# Fitting a Two-Helix Minibinder to a GAF Domain Surface

How does a small protein hold on to a surface that is greasy in one place and charged in the next? The site here lies mostly on target helices, where alanines, prolines, a leucine and phenylalanines sit among arginines and histidines. A binder has to cover the nonpolar patches without burying charge unpaired, and it has to fit closely where the surface leaves little space.

The target is a GAF domain-containing protein from Variovorax. The binder is a minibinder of 84 residues whose two long helices both face the target. Every structure and every outcome described here is computed; none has been measured in a laboratory, so whether any of these designs really binds is unknown.

Target sequence: MEDQDAPSEMHPRVGFTRDGPVVSALAGLDRALSHFPGHRLFTVLAIDWSSNENRRIYTSARETYPCGGSKPLQRDSQYFEEVIKAGRTRFCLDRDACRHAFPDFELLERLGCESAVNVPIRDGGATIGSLNLLHESGWYRRDMESALIPFARAAVPILLRNLHQE

Starting binder sequence: SMLARIKKAYKILFIALLEQQREYEEDYEKEEKKDKGKSDKDKEEMKEDLKRNKKRLKEILKDMDKYLKKMMKEEKKERDKDKD

Folding the sequences together gives this model.
């Protein structure tokens, strides 16, 4: 992470604190996931069902793949059907799978990302977000799914705090 | 090895979760001691959140243990095949 390069005193800090409790906790997941399964890019998406919105609330690559504002939840996507609605982990195991799965594939490819796994974060039968890991082609395997469950479970209280902080 | 990487990742996660739980418990204890603070309803919600988080932590440990045992069996199988 290259987060110390920006001169922060040049801008107002109201509403733009980057290292609050939610971000700090997700950085802990980032550190753990760097050891297994490893990633070139890790992001966390949060879903606010009350407002029908989706937001990237964490990124391991702040400069090249930043967090964004809330966007309408796109219910006609395969990501929504498989990861959000069905609550299933999605594996995109090579470059072609990622190209079909990610609208911003060209950017992800430039970051060295040609395989991915989207792990739903579920609370009480509802999906409240996802953990998203990306790396070079062939890095992830479908038999990793059960190993990733503890990380998704750990994210639940973190995402619930994020909703209350808005 | 793969098993060693998983063990390290799980250890890091578990330590972070323990630290979070301790912070939550300390926040609740401070709120309990205030003469004027959050309502009784809000304090009860904090207490229920602590219980849910403790239960979730136990479930995470159980999942970690289950997966590590699975991986140890799989590594033993692979070693036995290589010796044949």
């Amino acid at each position: 992470m290259e987060d110390q390069d920006a001169p922060s005193e040049m801008h107002p800090r109201v509403g733009f604190t980057r290292d609050g409790p939610v971000v700090s906790a997700l950085a802990g997941l980032d550190r753990a996931l760097s050891h297994f399964p490893g990633h070139r890019l890790f992001t966390v998406l949060a879903i606010d069902w009350s407002s029908n919105e989706n937001r990237r609330i964490y990124t391991s690559a702040r400069e090249t793949y930043p967090c964004g504002g809330s966007k309408p939840l796109q219910r006609d996507s395969q990501y929504f059907e498989e990861v959000i609605k069905a609550g299933r982990t999605r594996f995109c195991l090579d470059r072609d799978a990622c190209r079909h799965a990610f609208p911003d594939f060209e950017l992800l490819e430039r970051l060295g990302c040609e395989s991915a796994v989207n792990v739903p974060i579920r609370d009480g039968g509802a999906t409240i977000g996802s953990l998203n890991l990306l790396h070079e082609s062939g890095w992830y395997r479908r038999d990793m799914e059960s190993a990733l469950i503890p990380f998704a479970r750990a994210a639940v209280p973190i995402l619930l705090r994020n909703l209350h902080q808005e | 090895s793969m098993l060693a990487r998983i063990k390290k990742a799980y250890k890091i996660l578990f330590i972070a979760l323990l630290e979070q739980q301790r912070e939550y418990e300390e926040d609740y204890e401070k709120e309990e001691k205030k003469d004027k603070g959050k309502s009784d309803k809000d304090k009860e919600e904090m207490k229920e959140d602590l219980k849910r988080n403790k239960k979730r932590l136990k479930e995470i440990l159980k999942d970690m243990d289950k997966y590590l045992k699975k991986m140890m069996k799989e590594e033993k199988k692979e070693r036995d095949k290589d010796k044949d």

Each variant below is compared with the parent sequence, meaning the best design so far. Most variants carry two changes at once, which limits what either change can be said to do alone.

## Helix 1 against the target's phenylalanines and first helix

What happens when two nonpolar side chains in binder helix 1 change shape together, through A9V and L13M? In the parent sequence, binder Ala9 rests against target Phe36, while binder Leu13 covers target Leu29, Pro150, Phe151 and Ala154.

The pair is strongly disfavored by the calculation, and the parent sequence stays as it is. The binder can no longer be placed on the target with any confidence, so there are no new contacts to compare. Both changes keep a nonpolar side chain, and the contacts cannot say which one does the harm.

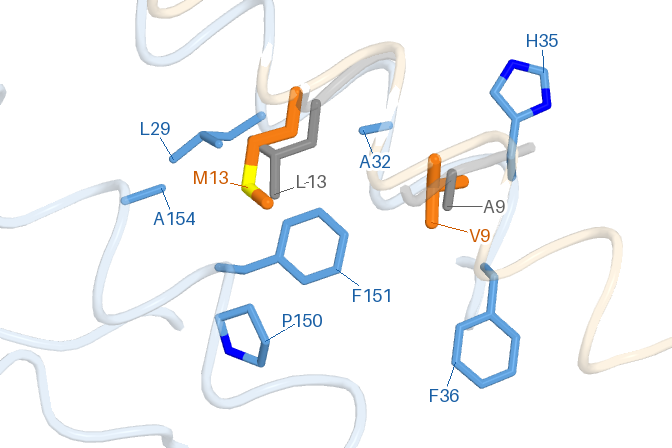
Close-up of A9V and L13M, with the old side chains in gray, the new ones in orange and target residues including Leu29, Phe36, Phe151 and Ala154 in blue. These views use one predicted model apiece and draw its polar contacts as dashes; some don't hold up in repeat predictions, and the text doesn't count them.

What if one nonpolar residue becomes acidic while a polar one becomes aromatic? The changes are I12D and Q20F, both in helix 1. Binder Ile12 sits against target Ala32 and His35; binder Gln20 only grazes target Ala25 and Ile158.

This variant is predicted to strengthen binding, and both changes enter the parent sequence. Phe20 now covers target Ala25, Pro157, Ile158 and Arg161, while Asp12 keeps Ala32 and adds a hydrogen bond to His35. A large nonpolar ring probably suits the mostly nonpolar patch better than glutamine does, though the two changes are not separated here.

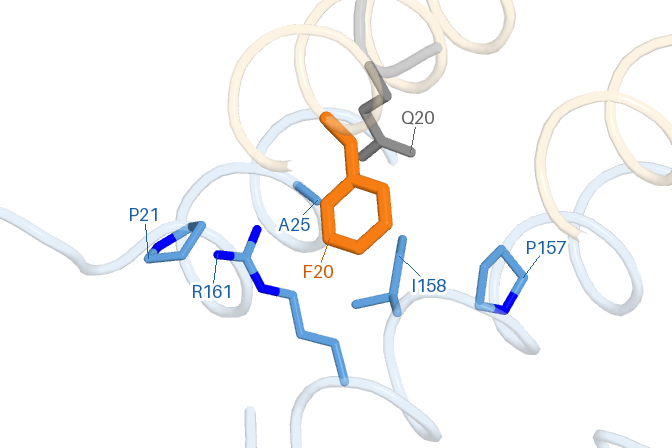
Close-up of Q20F, with target residues Pro21, Ala25, Pro157, Ile158 and Arg161.

## Position 20 and the helix 2 side of the interface

Does position 20 need a ring, or will any nonpolar side chain do? One variant combines F20L with D63L in helix 2. Binder Phe20 has the four contacts just described, and binder Asp63 forms a salt bridge with target Arg153.

Predicted affinity falls, and the parent sequence is kept. Leu20 holds on to Ala25 alone, and Leu63 makes only slight contact with Ile149, Pro150 and Arg153. Leucine is smaller than phenylalanine, which may explain the lost coverage, but the salt bridge disappears in the same variant.

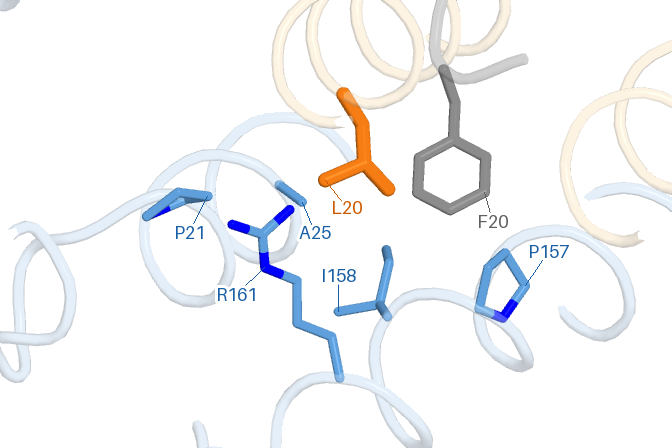
Close-up of F20L, with target residues Pro21, Ala25, Pro157, Ile158 and Arg161.

Could a longer, flexible side chain do the job instead? Here F20M comes with R56H. Binder Arg56, in helix 2, pairs with target Asp123 and lies against target Val156 and Pro157.

The variant is inferior by the score, so neither change is kept. Met20 still reaches Ala25, Pro157 and Ile158 but gives up Arg161. His56 loses the salt bridge and has only a light touch on Val156 and Pro157. Methionine has no aromatic ring to lay against the arginine, a possible reason for the drop, though the weakened position 56 may share in it.

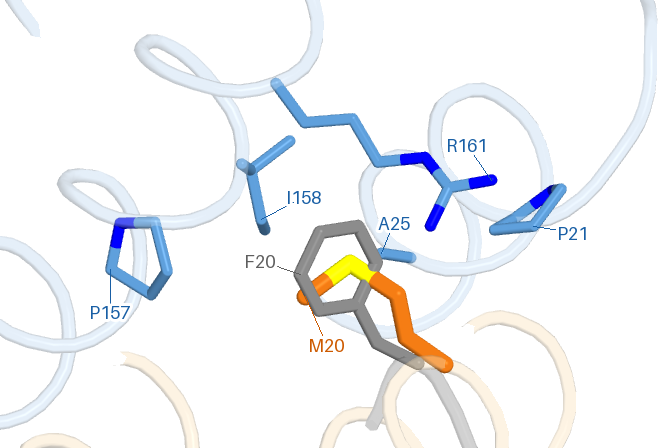
Close-up of F20M, with target residues Pro21, Ala25, Pro157, Ile158 and Arg161.

What if two sizeable side chains are trimmed, one on each helix? The changes are L13A and Y67V. Binder Leu13 covers target Leu29, Pro150, Phe151 and Ala154, and binder Tyr67 lies against target Ser146 and Ala147.

Predicted affinity rises, and both changes join the parent sequence. Yet the direct contacts shrink: Ala13 meets only Phe151, and Val67 only Ala147. Nearby, Ala9 gains Phe151 and Leu17 gains Ile158, while Arg5 leaves Phe36 and Arg56 leaves Pro157. Smaller side chains may let the helices settle better, but the contacts alone do not explain the gain.

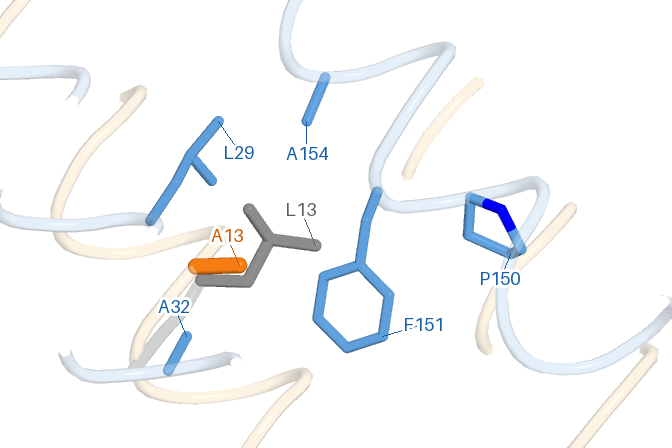
Close-up of L13A, with target residues Leu29, Ala32, Pro150, Phe151 and Ala154.

How much does helix 2 depend on its contacts around target Arg153? I60T shortens binder Ile60, which rests against Arg153 and Ala154, and D63L removes the acid that pairs with Arg153.

The calculation sees no real difference, and the parent sequence is retained. Thr60 keeps only Ala154, while Leu63 lies against Ile149, Pro150 and Arg153. Nonpolar contact at position 63 may make up for the missing charge pair.

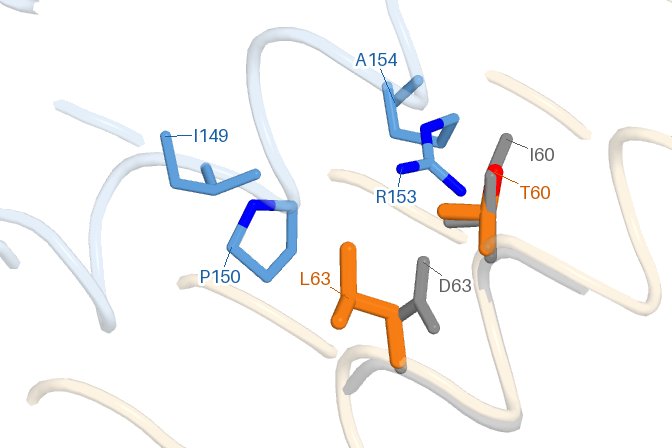
Close-up of I60T and D63L, with target residues Ile149, Pro150, Arg153 and Ala154.

Can a charge at position 20 work by pairing with target Arg161? F20D tests this alongside Y10I. Binder Phe20 by now also reaches target Pro21, in addition to Ala25, Pro157, Ile158 and Arg161. Binder Tyr10 covers target Pro150 and Phe151, and its side chain hydrogen-bonds to the backbone of Ala147.

The variant is predicted to weaken binding, and the parent sequence stands. Asp20 does form the salt bridge with Arg161, but of the nonpolar contacts it keeps only Ala25. Ile10 has just a faint contact with Phe151 and, being nonpolar, cannot replace the hydrogen bond. Either loss could account for the result.

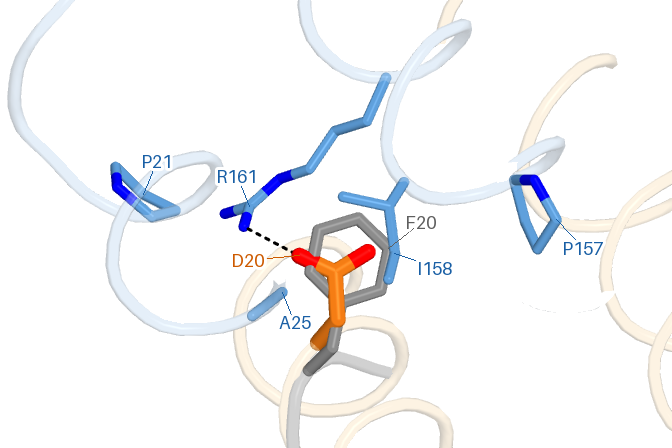
Close-up of F20D, with target residues Pro21, Ala25, Pro157, Ile158 and Arg161.

## Along both helices, from the target's glycine to its arginines

Is there room for a slightly larger side chain over target Gly28? A16V enlarges binder Ala16, which touches that glycine, and E31A alters a binder residue with no steady target contact.

Predicted affinity is essentially unchanged, and neither change is adopted. Val16 keeps Gly28 and adds Ala25, while Ala31 remains out of contact. The modest increase in size appears to be tolerated.

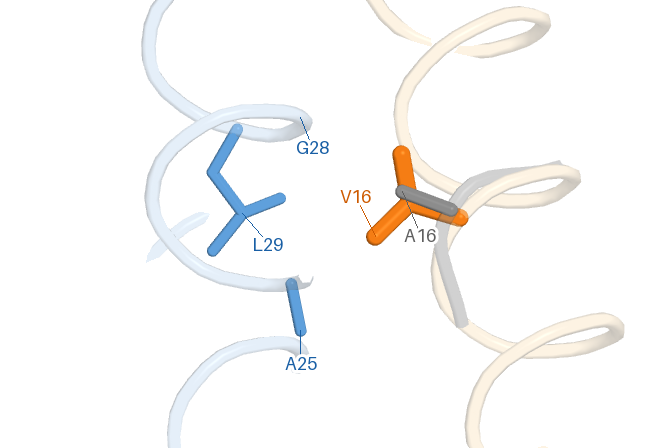
Close-up of A16V, with target residues Ala25, Gly28 and Leu29.

Does the shape of the nonpolar side chain at position 17 matter? L17M replaces binder Leu17, which contacts target Ala154 and Ile158. D82N comes with it, far along helix 2 and away from the target.

The variant is level with the parent sequence by the score, and the parent goes forward unaltered. Met17 keeps Ala154 but not Ile158, and binder Glu45 also lets go of target His164. Methionine is still nonpolar, which may be enough at this position.

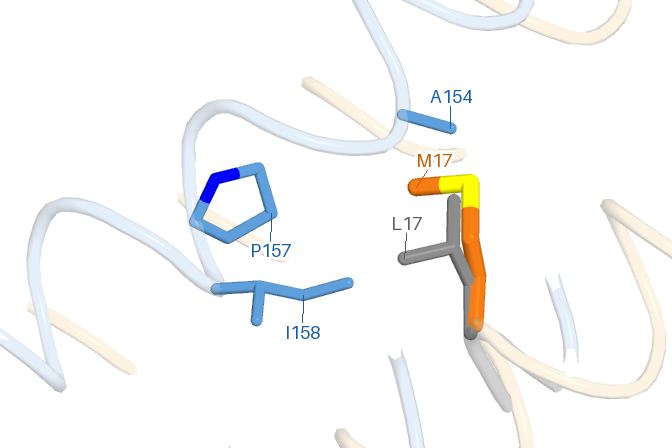
Close-up of L17M, with target residues Ala154, Pro157 and Ile158.

What if both position 9 and position 24 grow? A9V enlarges binder Ala9, which now touches target Phe36 and Phe151. Y24W enlarges binder Tyr24, which lies against target Arg161.

The pair is disfavored by the calculation and is not taken up. Val9 actually gains contacts, adding Ala32 and His35, and Trp24 stays on Arg161. Meanwhile binder Asp12 loses both Ala32 and its hydrogen bond to His35, and Lys8 leaves His35. Added bulk may be disturbing these neighbors, though which change is responsible stays open.

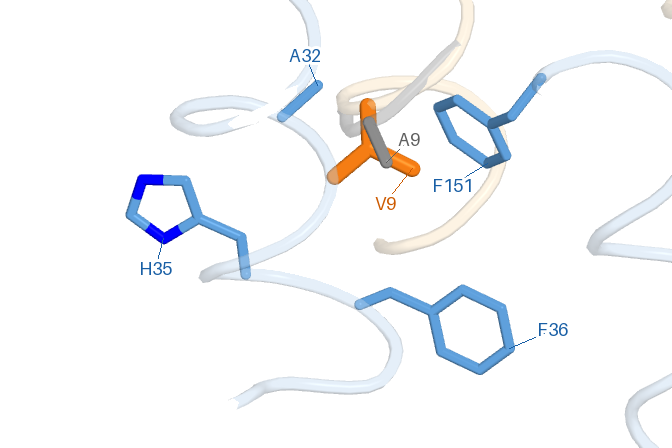
Close-up of A9V, with target residues Ala32, His35, Phe36 and Phe151.

Can helix 2 give up two charged side chains at once? R56W replaces binder Arg56, which pairs with target Asp123 and touches Val156. D63H replaces binder Asp63, the partner of target Arg153.

Binding is predicted to be about as strong as before, and the parent sequence does not change. Trp56 lies against Arg153 and Val156, while His63 contacts Ile149 and Pro150 and hydrogen-bonds to Arg153. New contacts may offset the two lost salt bridges.

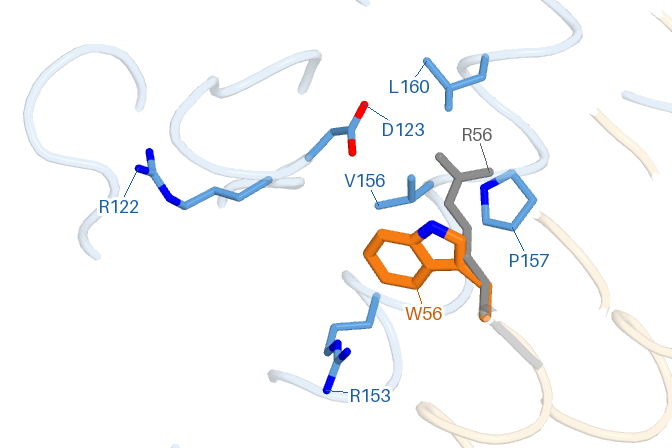
Close-up of R56W, with target residues Arg122, Asp123, Arg153, Val156, Pro157 and Leu160.

## Position 9 and its neighbors on helix 1

What does the hydroxyl of Tyr10 contribute, and can position 9 be polar? Y10F removes only that hydroxyl, from a residue that hydrogen-bonds to the backbone of target Ala147 and covers Pro150 and Phe151. A9Q puts a longer, polar side chain where binder Ala9 meets target Phe36 and Phe151.

Predicted affinity falls sharply, and the parent sequence holds. Gln9 contacts Ala32 and Phe151 and hydrogen-bonds to the backbone of Phe36, yet Phe10 has no steady contact left with the target. Phenylalanine cannot make the tyrosine's hydrogen bond, but the larger residue next door may also help to dislodge it.

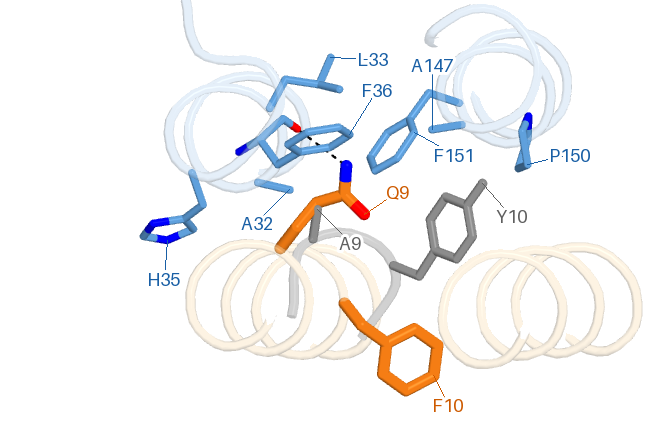
Close-up of A9Q and Y10F, with target residues including Ala32, Phe36, Ala147, Pro150 and Phe151.

How does valine at position 9 fare beside a longer acid at position 12? The changes are A9V and D12E. Binder Ala9 touches target Phe36 and Phe151; binder Asp12 touches Ala32 and hydrogen-bonds to His35.

The two sequences are equals by the score, so the parent is kept. Val9 spans Ala32, His35, Phe36 and Phe151, and Glu12 preserves the hydrogen bond to His35 while losing Ala32. Glutamate carries the same charge as aspartate, which may be why the swap is tolerated.

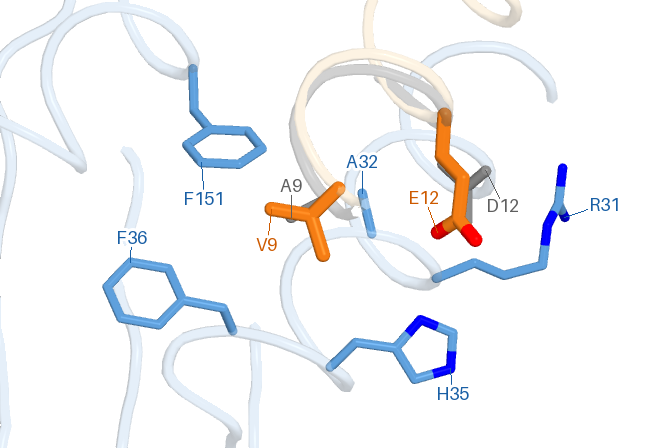
Close-up of A9V and D12E, with target residues Arg31, Ala32, His35, Phe36 and Phe151.

Can position 9 carry a long, positively charged side chain? A9R is joined by L17I, which reshapes binder Leu17 on target Ala154 and Ile158.

The variant is far inferior by the score, and neither change is kept. The whole binder moves on the target. Arg9 hydrogen-bonds to the backbone of His35 and Pro37, Ile17 ends up against Ala32 and Phe151, and binder Met2 loses Phe36. Arginine is much larger than alanine and charged, so it probably cannot sit in alanine's place, although L17I may contribute.

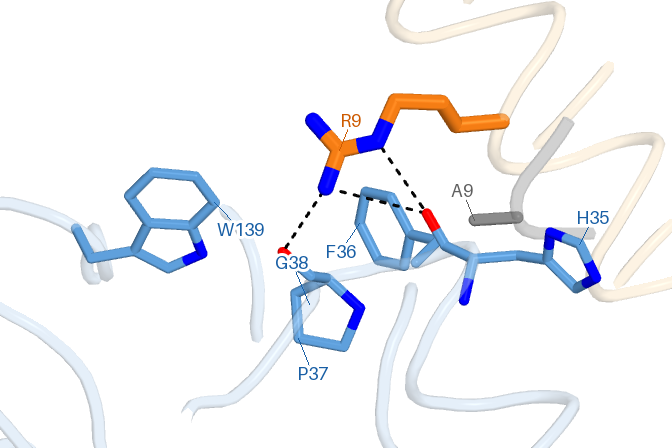
Close-up of A9R, with the old binder laid onto the new pose and target residues His35, Phe36, Pro37, Gly38 and Trp139.

## The outer contacts, with a return to position 9

Do the outlying contacts of helix 1 need their nonpolar character? I6T alters binder Ile6, which rests on target Phe36, and Y24Q alters binder Tyr24, which lies against target Arg161.

The calculation puts this variant on a par with the parent sequence, which remains in place. Thr6 still touches Phe36, and Gln24 both touches Arg161 and hydrogen-bonds to it. Glutamine's polar side chain suits an arginine neighbor, a likely reason the ring can be spared here.

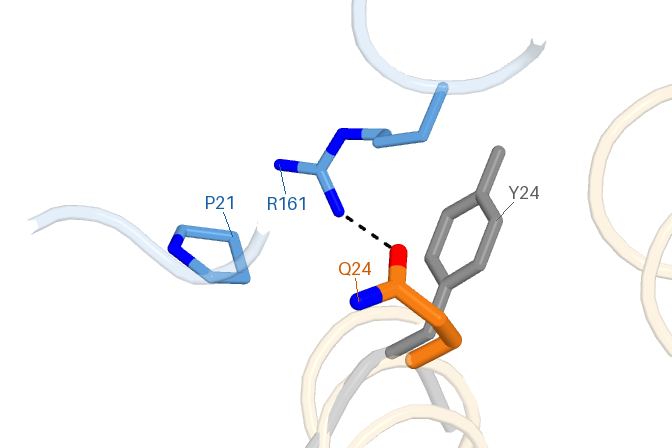
Close-up of Y24Q, with target residues Pro21 and Arg161.

Are the polar contacts at the edge essential? D27E lengthens binder Asp27, which pairs with target Arg161. D49T removes the acid of binder Asp49, which hydrogen-bonds to target His164.

Predicted affinity barely moves, and the parent sequence is unchanged. Glu27 keeps the salt bridge, whereas Thr49 has no steady contact and binder Glu45 also loses His164. The retained negative charge at position 27 may matter more than the hold on the histidine.

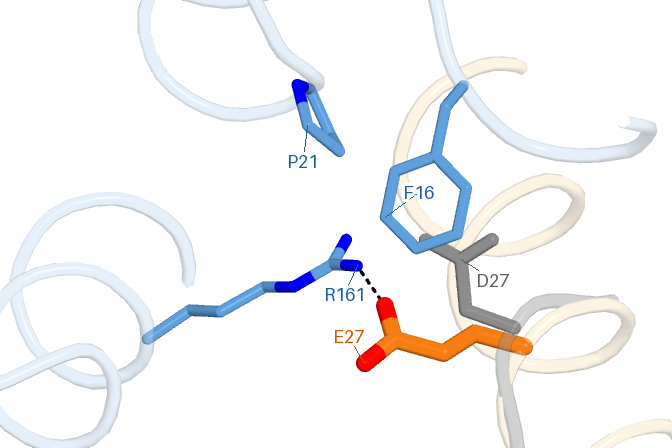
Close-up of D27E, with target residues Phe16, Pro21 and Arg161.

What if two more charges are neutralized, one per helix? R5Q changes binder Arg5, which has only slight contact with target His35 and Phe36. D63N changes binder Asp63, the salt-bridge partner of target Arg153.

Once again the score shows no meaningful shift, and neither change is adopted. Gln5 is as loosely placed as the arginine was, and Asn63 touches Pro150 and Arg153 without the salt bridge. Contact with Arg153 seems to be enough without a full charge.

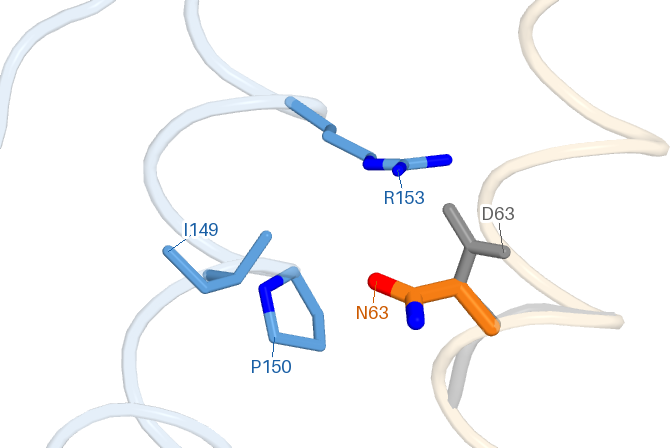
Close-up of D63N, with target residues Ile149, Pro150 and Arg153.

Could an aromatic ring at position 9 make more of the target's phenylalanines? A9F replaces binder Ala9, between Phe36 and Phe151, and D27N neutralizes binder Asp27, the partner of target Arg161.

The variant is heavily disfavored by the calculation, and the parent sequence stands. No placement on the target can be trusted, so no new contacts can be read. Phenylalanine is far larger than alanine and may simply not fit, but the lost charge at position 27 cannot be ruled out.

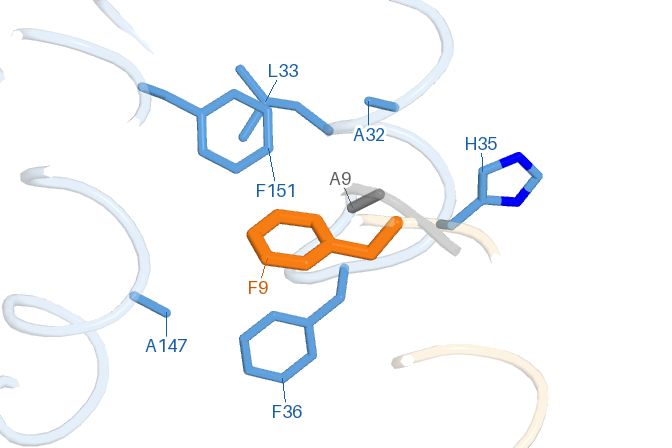
Close-up of A9F, with target residues Ala32, Leu33, His35, Phe36, Ala147 and Phe151.

## The finished interface

The best design overall is the parent sequence as it now stands, with I12D, L13A, Q20F and Y67V. Its predicted affinity is far higher than that of the starting design.

Final binder sequence: SMLARIKKAYKDAFIALLEFQREYEEDYEKEEKKDKGKSDKDKEEMKEDLKRNKKRLKEILKDMDKVLKKMMKEEKKERDKDKD

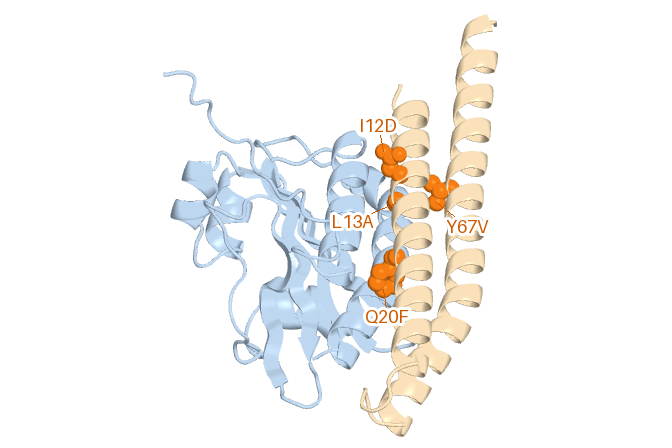
The whole final complex, with the target in pale blue, the binder in pale orange and the side chains that differ from the start shown as orange spheres.

What, then, does this target want from a binder? The predictions favor a helix 1 that fits closely and places its large side chains selectively. Position 20 calls for phenylalanine over target Pro21, Ala25, Pro157, Ile158 and Arg161: leucine, methionine and aspartate all do worse there, though each arrives with a second change. Position 10 favors tyrosine, which combines a ring with a hydrogen bond; isoleucine and phenylalanine both appear in losing pairs.

Position 9 favors a small side chain. Valine holds even in one pairing but not in others, and glutamine, arginine and phenylalanine all belong to variants with large predicted losses. Alanine at position 13 and valine at position 67 arrive together in a better design, so their separate worth is unknown. At position 12 an acid that can reach target His35 is favored, either aspartate or glutamate.

Elsewhere the predictions are more forgiving. Position 17 accepts leucine or methionine, position 16 alanine or valine, and position 24 tyrosine or glutamine. An acid at position 27 keeps the salt bridge with Arg161. On helix 2, position 63 tolerates leucine, histidine or asparagine in the later parent sequence, and tryptophan can stand in for arginine at position 56.

The predictions advise against crowding position 9, stripping the ring from position 20, or trading broad nonpolar contact for a single salt bridge. They also caution against counting contacts as a guide to strength, since one of the favored variants makes fewer direct contacts at its changed positions than the design it replaces.